# Mutations in a minibinder against a Chloroflexota ABM domain-containing protein

Target, an ABM domain-containing protein from Chloroflexota: MFVQVSHIEIFPDKLKQIKSIFRESVLPIIESQDGFVKFHLYTNEKNNTIVVNSFWDSEESIERVFNSGIYQDQVTKFEKLFASSPIRNVYEVSI

Starting minibinder: SEERKKRLERIYERAERFAKGVIKKIEKVIKEGGKGAEERLEELFFRLFMRFSAMKFIARQIANA

All structures and binding effects described here are computed predictions, not measurements.

1. F46I replaces a ring on binder helix 2 that rests against target I21. As a result of this mutation, much of the predicted affinity is lost. The mutant cannot be placed reliably on the target, so its contacts are unknown. Isoleucine is also hydrophobic, which suggests that the reach or flat shape of the ring matters. The starting design remains the parent, on which the next mutant is built.

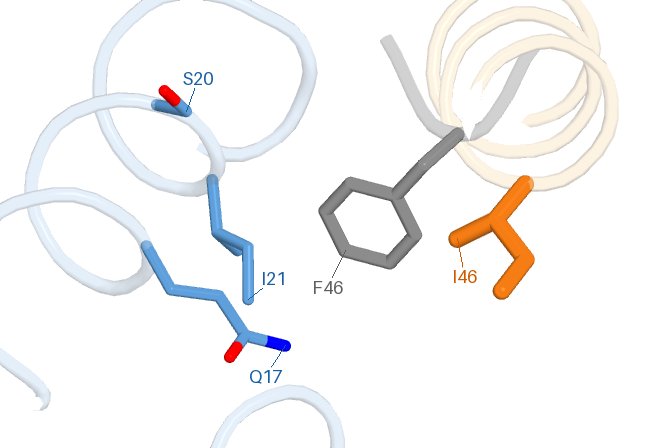
F46I with target Q17, S20 and I21; in the close-ups, the old side chain is gray, the new one orange and the target's residues blue. In every panel, a dashed line is a polar contact in that particular model; the text counts only contacts that most of the models share.

2. R51A removes a helix 2 arginine that lies against target E24, forms a salt bridge with it and hydrogen-bonds to the backbone of target R23 and E24. For this variant, predicted binding improves greatly. A51 only grazes target E24 and S25, and several helix 2 contacts disappear. On helix 1, however, binder I11 gains target P28 and binder F18 gains target R23 and E24. Removing the long side chain probably lets that helix settle closer. This mutant becomes the parent.

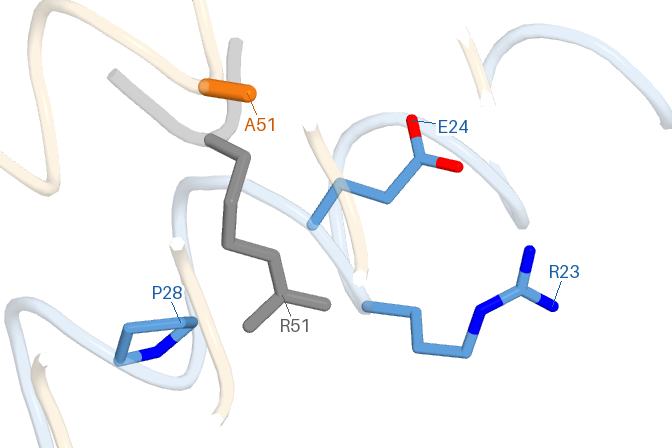
R51A with target R23, E24 and P28.

3. R7K alters a helix 1 residue that hydrogen-bonds to the backbone of target E31 and pairs with target D34. After R7K, the binder is expected to show parity in affinity with the parent. K7 keeps neither interaction, while binder R4 gains a hydrogen bond to the backbone of target S32. The R7 contacts seem dispensable or easily offset. The parent is retained.

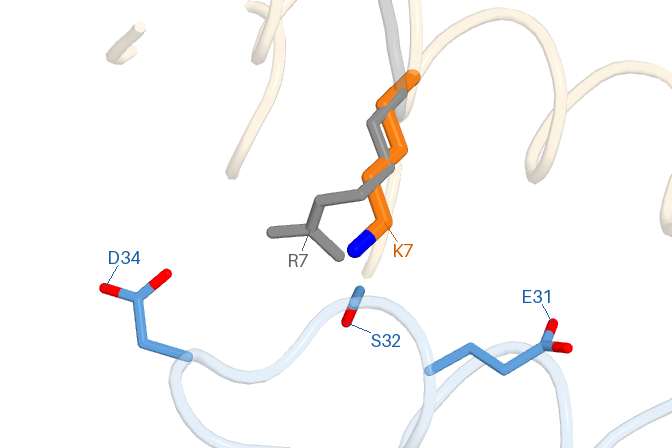
R7K with target E31, S32 and D34.

4. L8F enlarges a helix 1 side chain that touches target S32. In its presence, modelled binding appears essentially unaffected. F8 still meets S32, while binder S53 loses its hydrogen bond to target K77 and binder I58 leaves target P28. A small polar serine probably offers a ring little extra surface to bury. L8 stays.

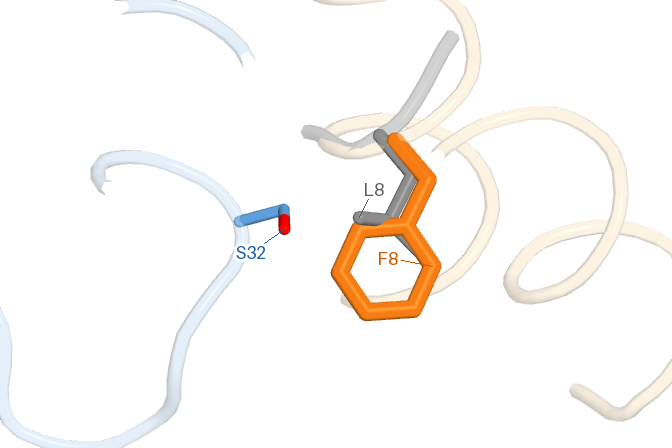
L8F with target S32.

5. A54V enlarges a helix 2 residue seated against target S25 and I29. As a result, predicted affinity falls sharply. V54 additionally reaches target P28, but binder M50 loses its backbone hydrogen bond to target S25, and binder F18 and R47 lose contact with target R23 and S20, respectively. The branched side chain may wedge apart closely fitted helices. A54 stays.

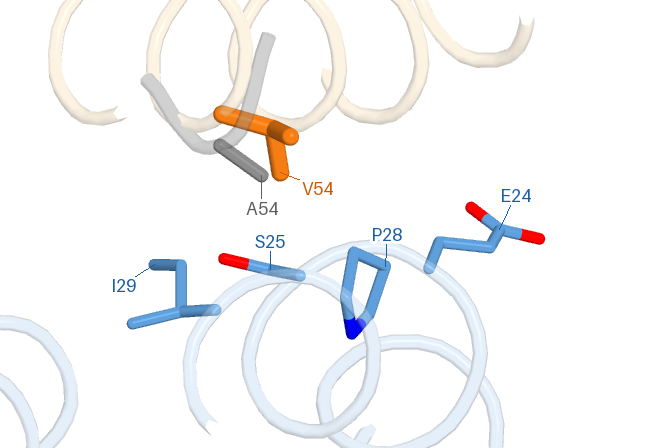
A54V with target E24, S25, P28 and I29.

6. E43D, S53G and F57M are combined on helix 2. In the parent, E43 skims target K14 and Q17, S53 hydrogen-bonds to target K77, and F57 covers target I29, Q33 and I70. For this variant, predicted binding persists about unchanged. D43 meets Q17 and forms a backbone hydrogen bond with it, G53 has no lasting contact, and M57 keeps I29 and I70. The ring at position 57 seems replaceable, although opposing effects could cancel. None of the mutations is kept.

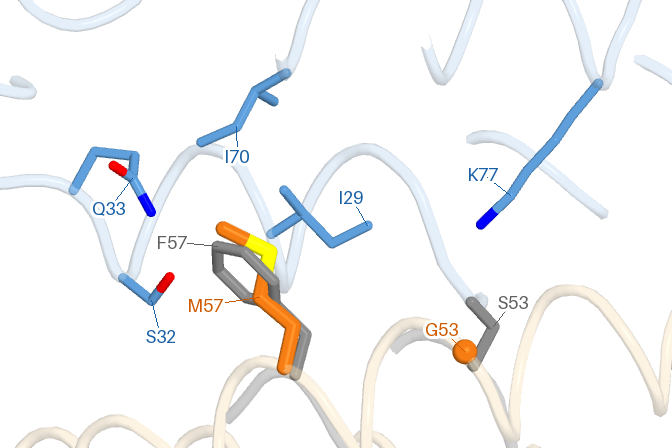
F57M and S53G with target I29, S32, Q33, I70 and K77.

7. A51F puts a ring where the binder's alanine only brushes target E24 and S25. After A51F, the binder shows a large loss in computed affinity relative to the parent. No dependable bound arrangement emerges. Both phenylalanine and arginine fare much worse than alanine here, which points to limited room beside E24. A51 stays.

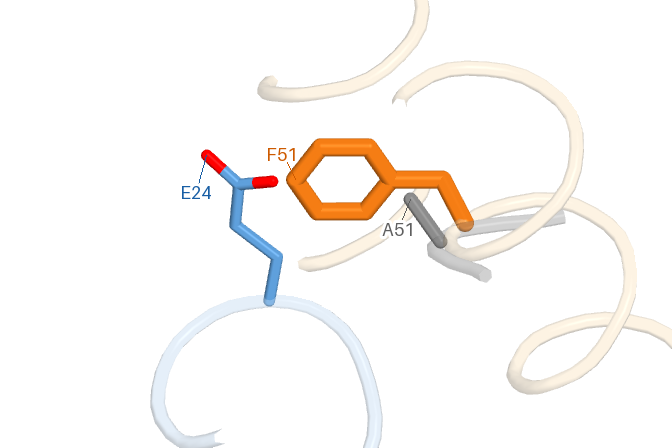
A51F with target E24.

8. I11F changes a helix 1 residue nestled among target P28, E31 and S32. In its presence, predicted binding appears greatly diminished. The complex is too uncertain for new contacts to be assigned. The rigid, larger ring may not fit the space that isoleucine fills. I11 stays.

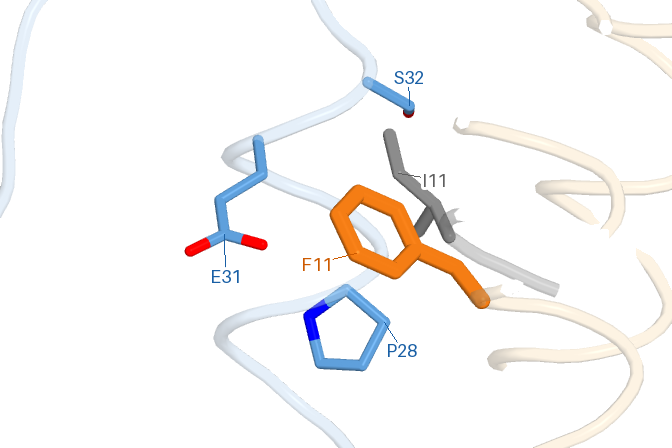
I11F with target P28, E31 and S32.

9. L8Y substitutes tyrosine for the binder leucine that contacts target S32. As a result, predicted affinity is neither appreciably gained nor lost. Y8 keeps the S32 contact, and the same neighboring contacts lapse as with L8F. The hydroxyl finds no new partner, consistent with a tolerant position at the edge of the interface. The parent is unchanged.

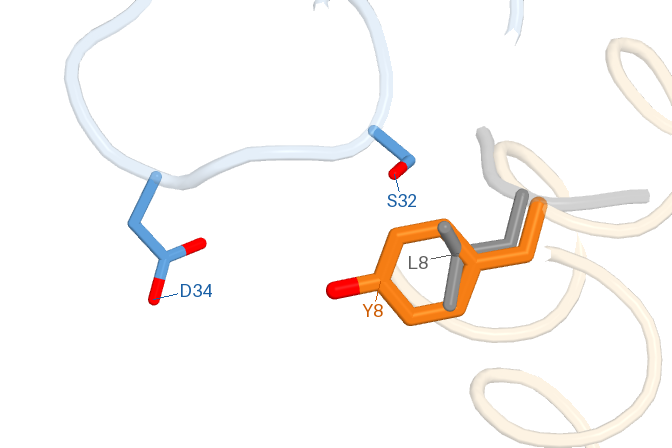
L8Y with target S32 and D34.

10. V22I lengthens a helix 1 side chain that scarcely reaches target E24. For this variant, binding is predicted to improve. I22 now rests against E24, although binder S53 loses its hydrogen bond to target K77. The added carbon plausibly closes a gap next to the glutamate, whose side chain has a nonpolar stem. This mutant becomes the parent.

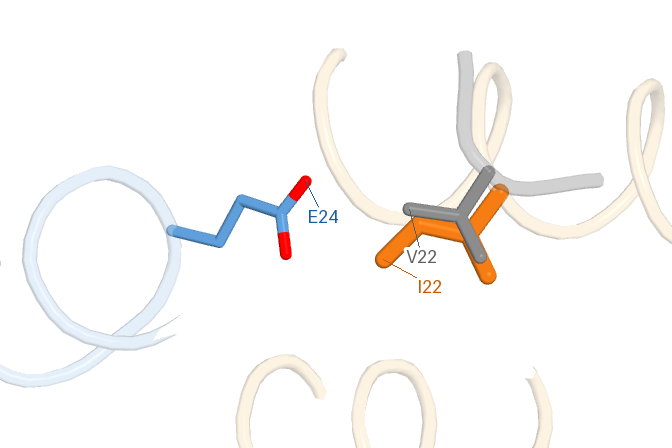
V22I with target E24.

11. A15V and F18M on helix 1 are combined with F57V on helix 2. A15 lies just within reach of target P28, F18 contacts target R23 and E24, and F57 covers target I29, Q33 and I70. After these mutations, the binder shows a predicted gain in affinity over the parent. V15 sits against P28, M18 keeps both partners, and V57 keeps I29 and I70. Binder F46 also gains target F78 and K80, and binder M50 regains its packing against target S25. Closer nonpolar fit is a likely cause, but no single mutation can be credited. All three enter the new parent.

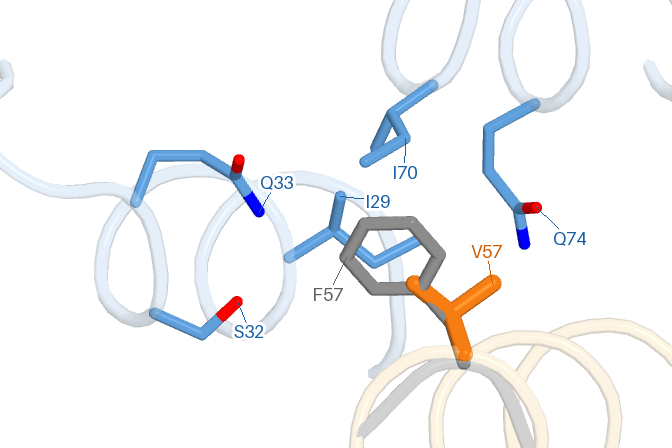
F57V with target I29, S32, Q33, I70 and Q74.

12. F46D puts a charge in place of the binder ring, which now contacts target I21, F78 and K80. In its presence, modelled binding appears diminished. D46 forms a salt bridge with K80 but gives up the nonpolar contacts, and binder Q61 loses its hydrogen bond to target Q33. The ion pair apparently compensates only in part for uncovering a hydrophobic patch. F46 stays.

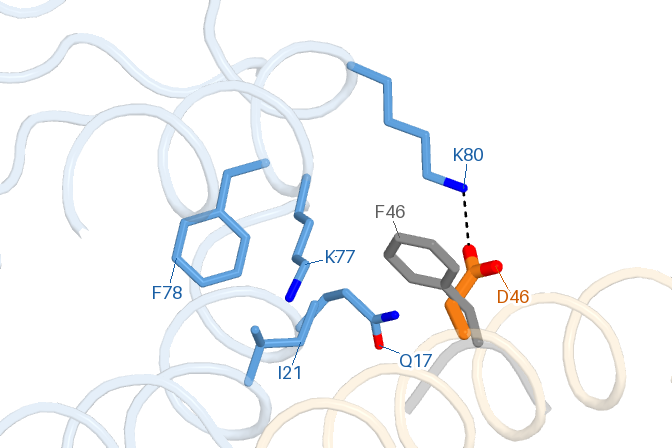
F46D with target Q17, I21, K77, F78 and K80.

13. I22K replaces the binder isoleucine lying against target E24. As a result, some predicted affinity is lost. K22 forms a salt bridge with E24, and binder Q61 makes additional contacts with target S32. An ion pair competes with solvation by water and is probably worth less here than snug nonpolar contact. I22 stays.

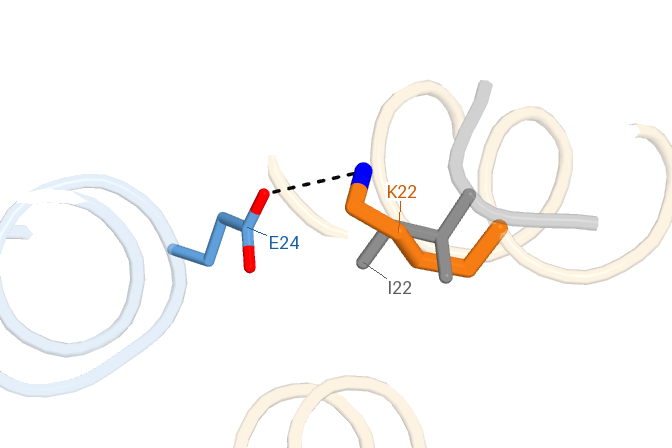
I22K with target E24.

14. S53P replaces a helix 2 serine that, in the current parent, hydrogen-bonds to target Q74 and leans on target K77. For this variant, predicted binding deteriorates severely. P53 hardly engages either residue, binder V57 loses target I29, and binder Q61 loses its bond to target Q33. Because glycine was tolerated within mutant 6, distortion of the helix by proline is a likelier cause than loss of the hydroxyl. S53 stays.

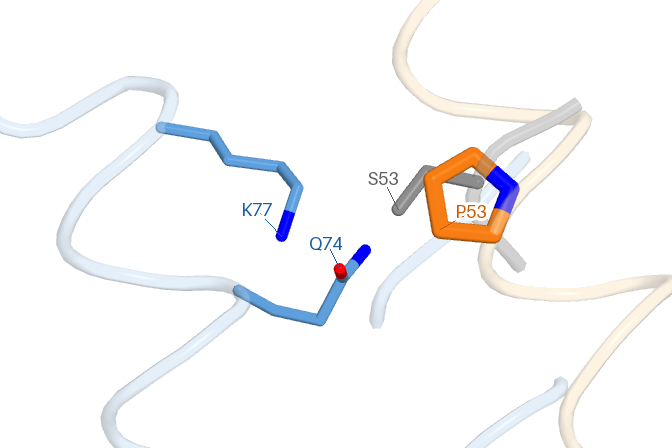
S53P with target Q74 and K77.

15. I11V, R14E and S53K are made together. Binder I11 contacts target P28, E31 and S32, R14 pairs with target E31, and S53 meets target Q74 and K77. After these mutations, the binder is expected to show a large loss in affinity. No reliable complex is obtained. E14 may repel E31, K53 may repel K77, and V11 may underfill its site, but these effects cannot be separated. The parent is retained.

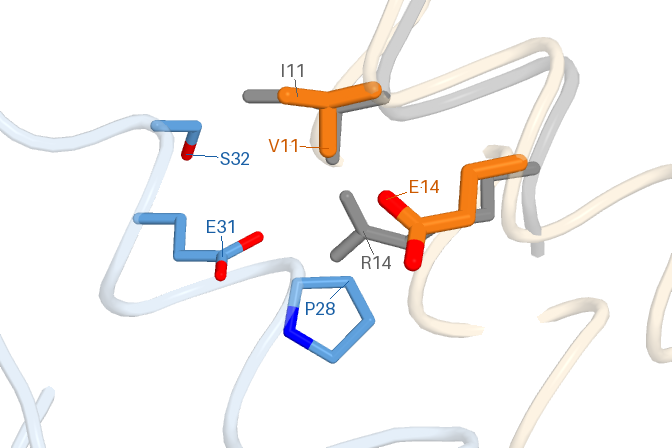
I11V and R14E with target P28, E31 and S32.

16. E43N, F46W and A54V all lie on helix 2. E43 grazes target Q17, F46 contacts target I21, F78 and K80, and A54 sits against target S25 and I29. In their presence, computed binding appears strongly diminished. N43 hydrogen-bonds to Q17, W46 keeps the same partners, and V54 adds target P28. Binder R47, F49 and M50 lose contact with target S20, K77 and I21, respectively. A54V was very unfavorable alone and could account for the result, leaving the other mutations unresolved. None is kept.

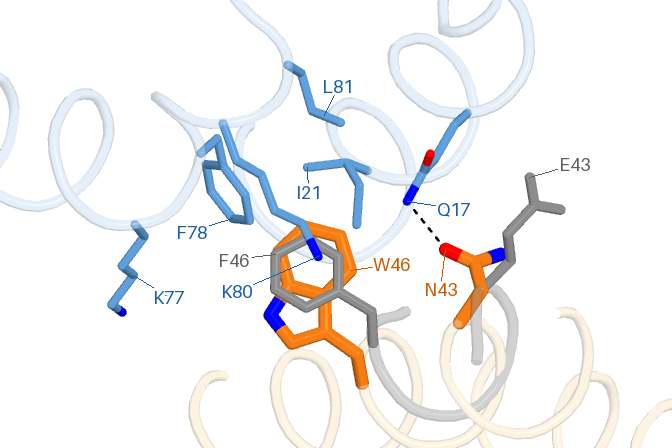
F46W and E43N with target Q17, I21, K77, F78, K80 and L81.

17. L8I on helix 1 accompanies F49L and A51L on helix 2. L8 touches target S32, F49 rests on target K77, and A51 is marginally in contact with target E24 and S25. As a result of these mutations, predicted affinity drops. I8 draws away from S32 and L49 has no persistent partner. L51 presses against E24, while binder M18 and I22 lose target R23 and E24, respectively. This fits the idea that bulk at position 51 displaces helix 1, although the other mutations may contribute. The parent is retained.

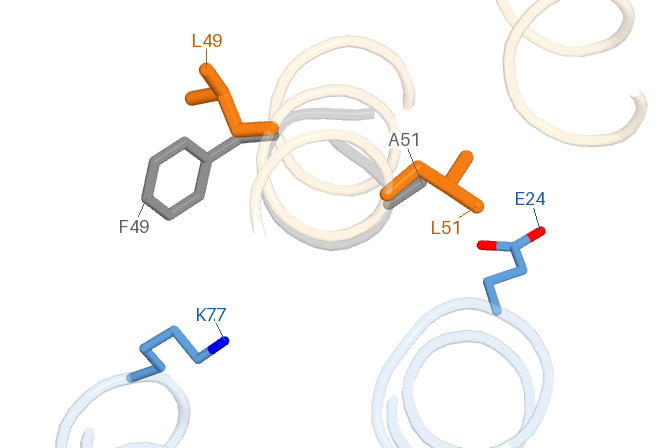
A51L and F49L with target E24 and K77.

18. I11A and V15I on helix 1 accompany E43L on helix 2. I11 contacts target P28, E31 and S32, V15 meets target P28, and E43 skims target Q17. For this variant, predicted binding deteriorates greatly. A11 keeps only faint contact with P28 and S32, I15 stays on P28, and L43 remains peripheral. Binder L8 loses target S32, and binder M50 loses packing against target S25 and Q74. A cavity at position 11 is a plausible cause, but that mutation is not isolated. None is kept.

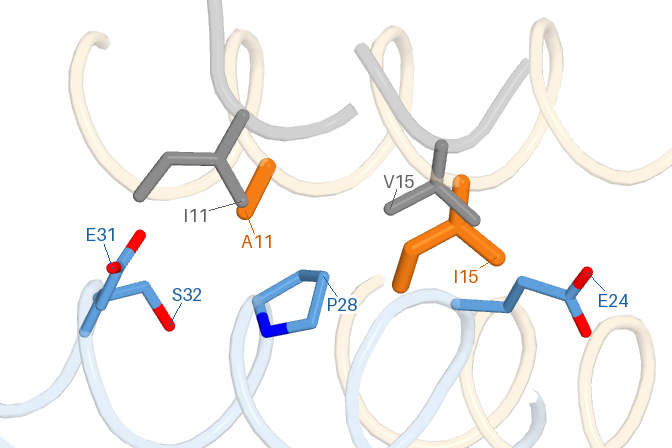
I11A and V15I with target E24, P28, E31 and S32.

Mutant 11 is the best design overall. It carries A15V, F18M, V22I, R51A and F57V, and is predicted to bind far better than the starting design, with a confidently modelled interface.

Final minibinder: SEERKKRLERIYERVERMAKGIIKKIEKVIKEGGKGAEERLEELFFRLFMAFSAMKVIARQIANA

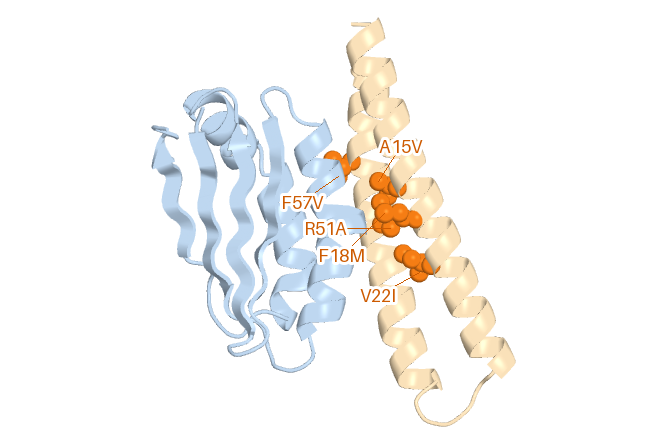
The whole final complex, with the target pale blue, the binder pale orange and side chains that differ from the start as orange spheres.

The predictions favor two binder helices fitted closely around the target helix that runs through E24, S25 and P28. On helix 2, they favor alanine at positions 51 and 54 and phenylalanine at 46, against target I21, F78 and K80. Binder M50 spans target I21, S25, Q74, K77 and F78, but is never varied. On helix 1, they favor isoleucine at 11, among target P28, E31 and S32, and at 22, beside target E24. Binder V15, M18 and V57 are supported only as a set. Positions 7 and 8 tolerate the single substitutions tried. Keeping binder R14 opposite target E31 is prudent, though its role is not isolated.

The predictions disfavor bulk at binder positions 51 and 54, a ring at 11, proline at 53, and isoleucine at 46. They also disfavor trading the nonpolar contacts at 22 or 46 for salt bridges, even when a charged target residue is within reach.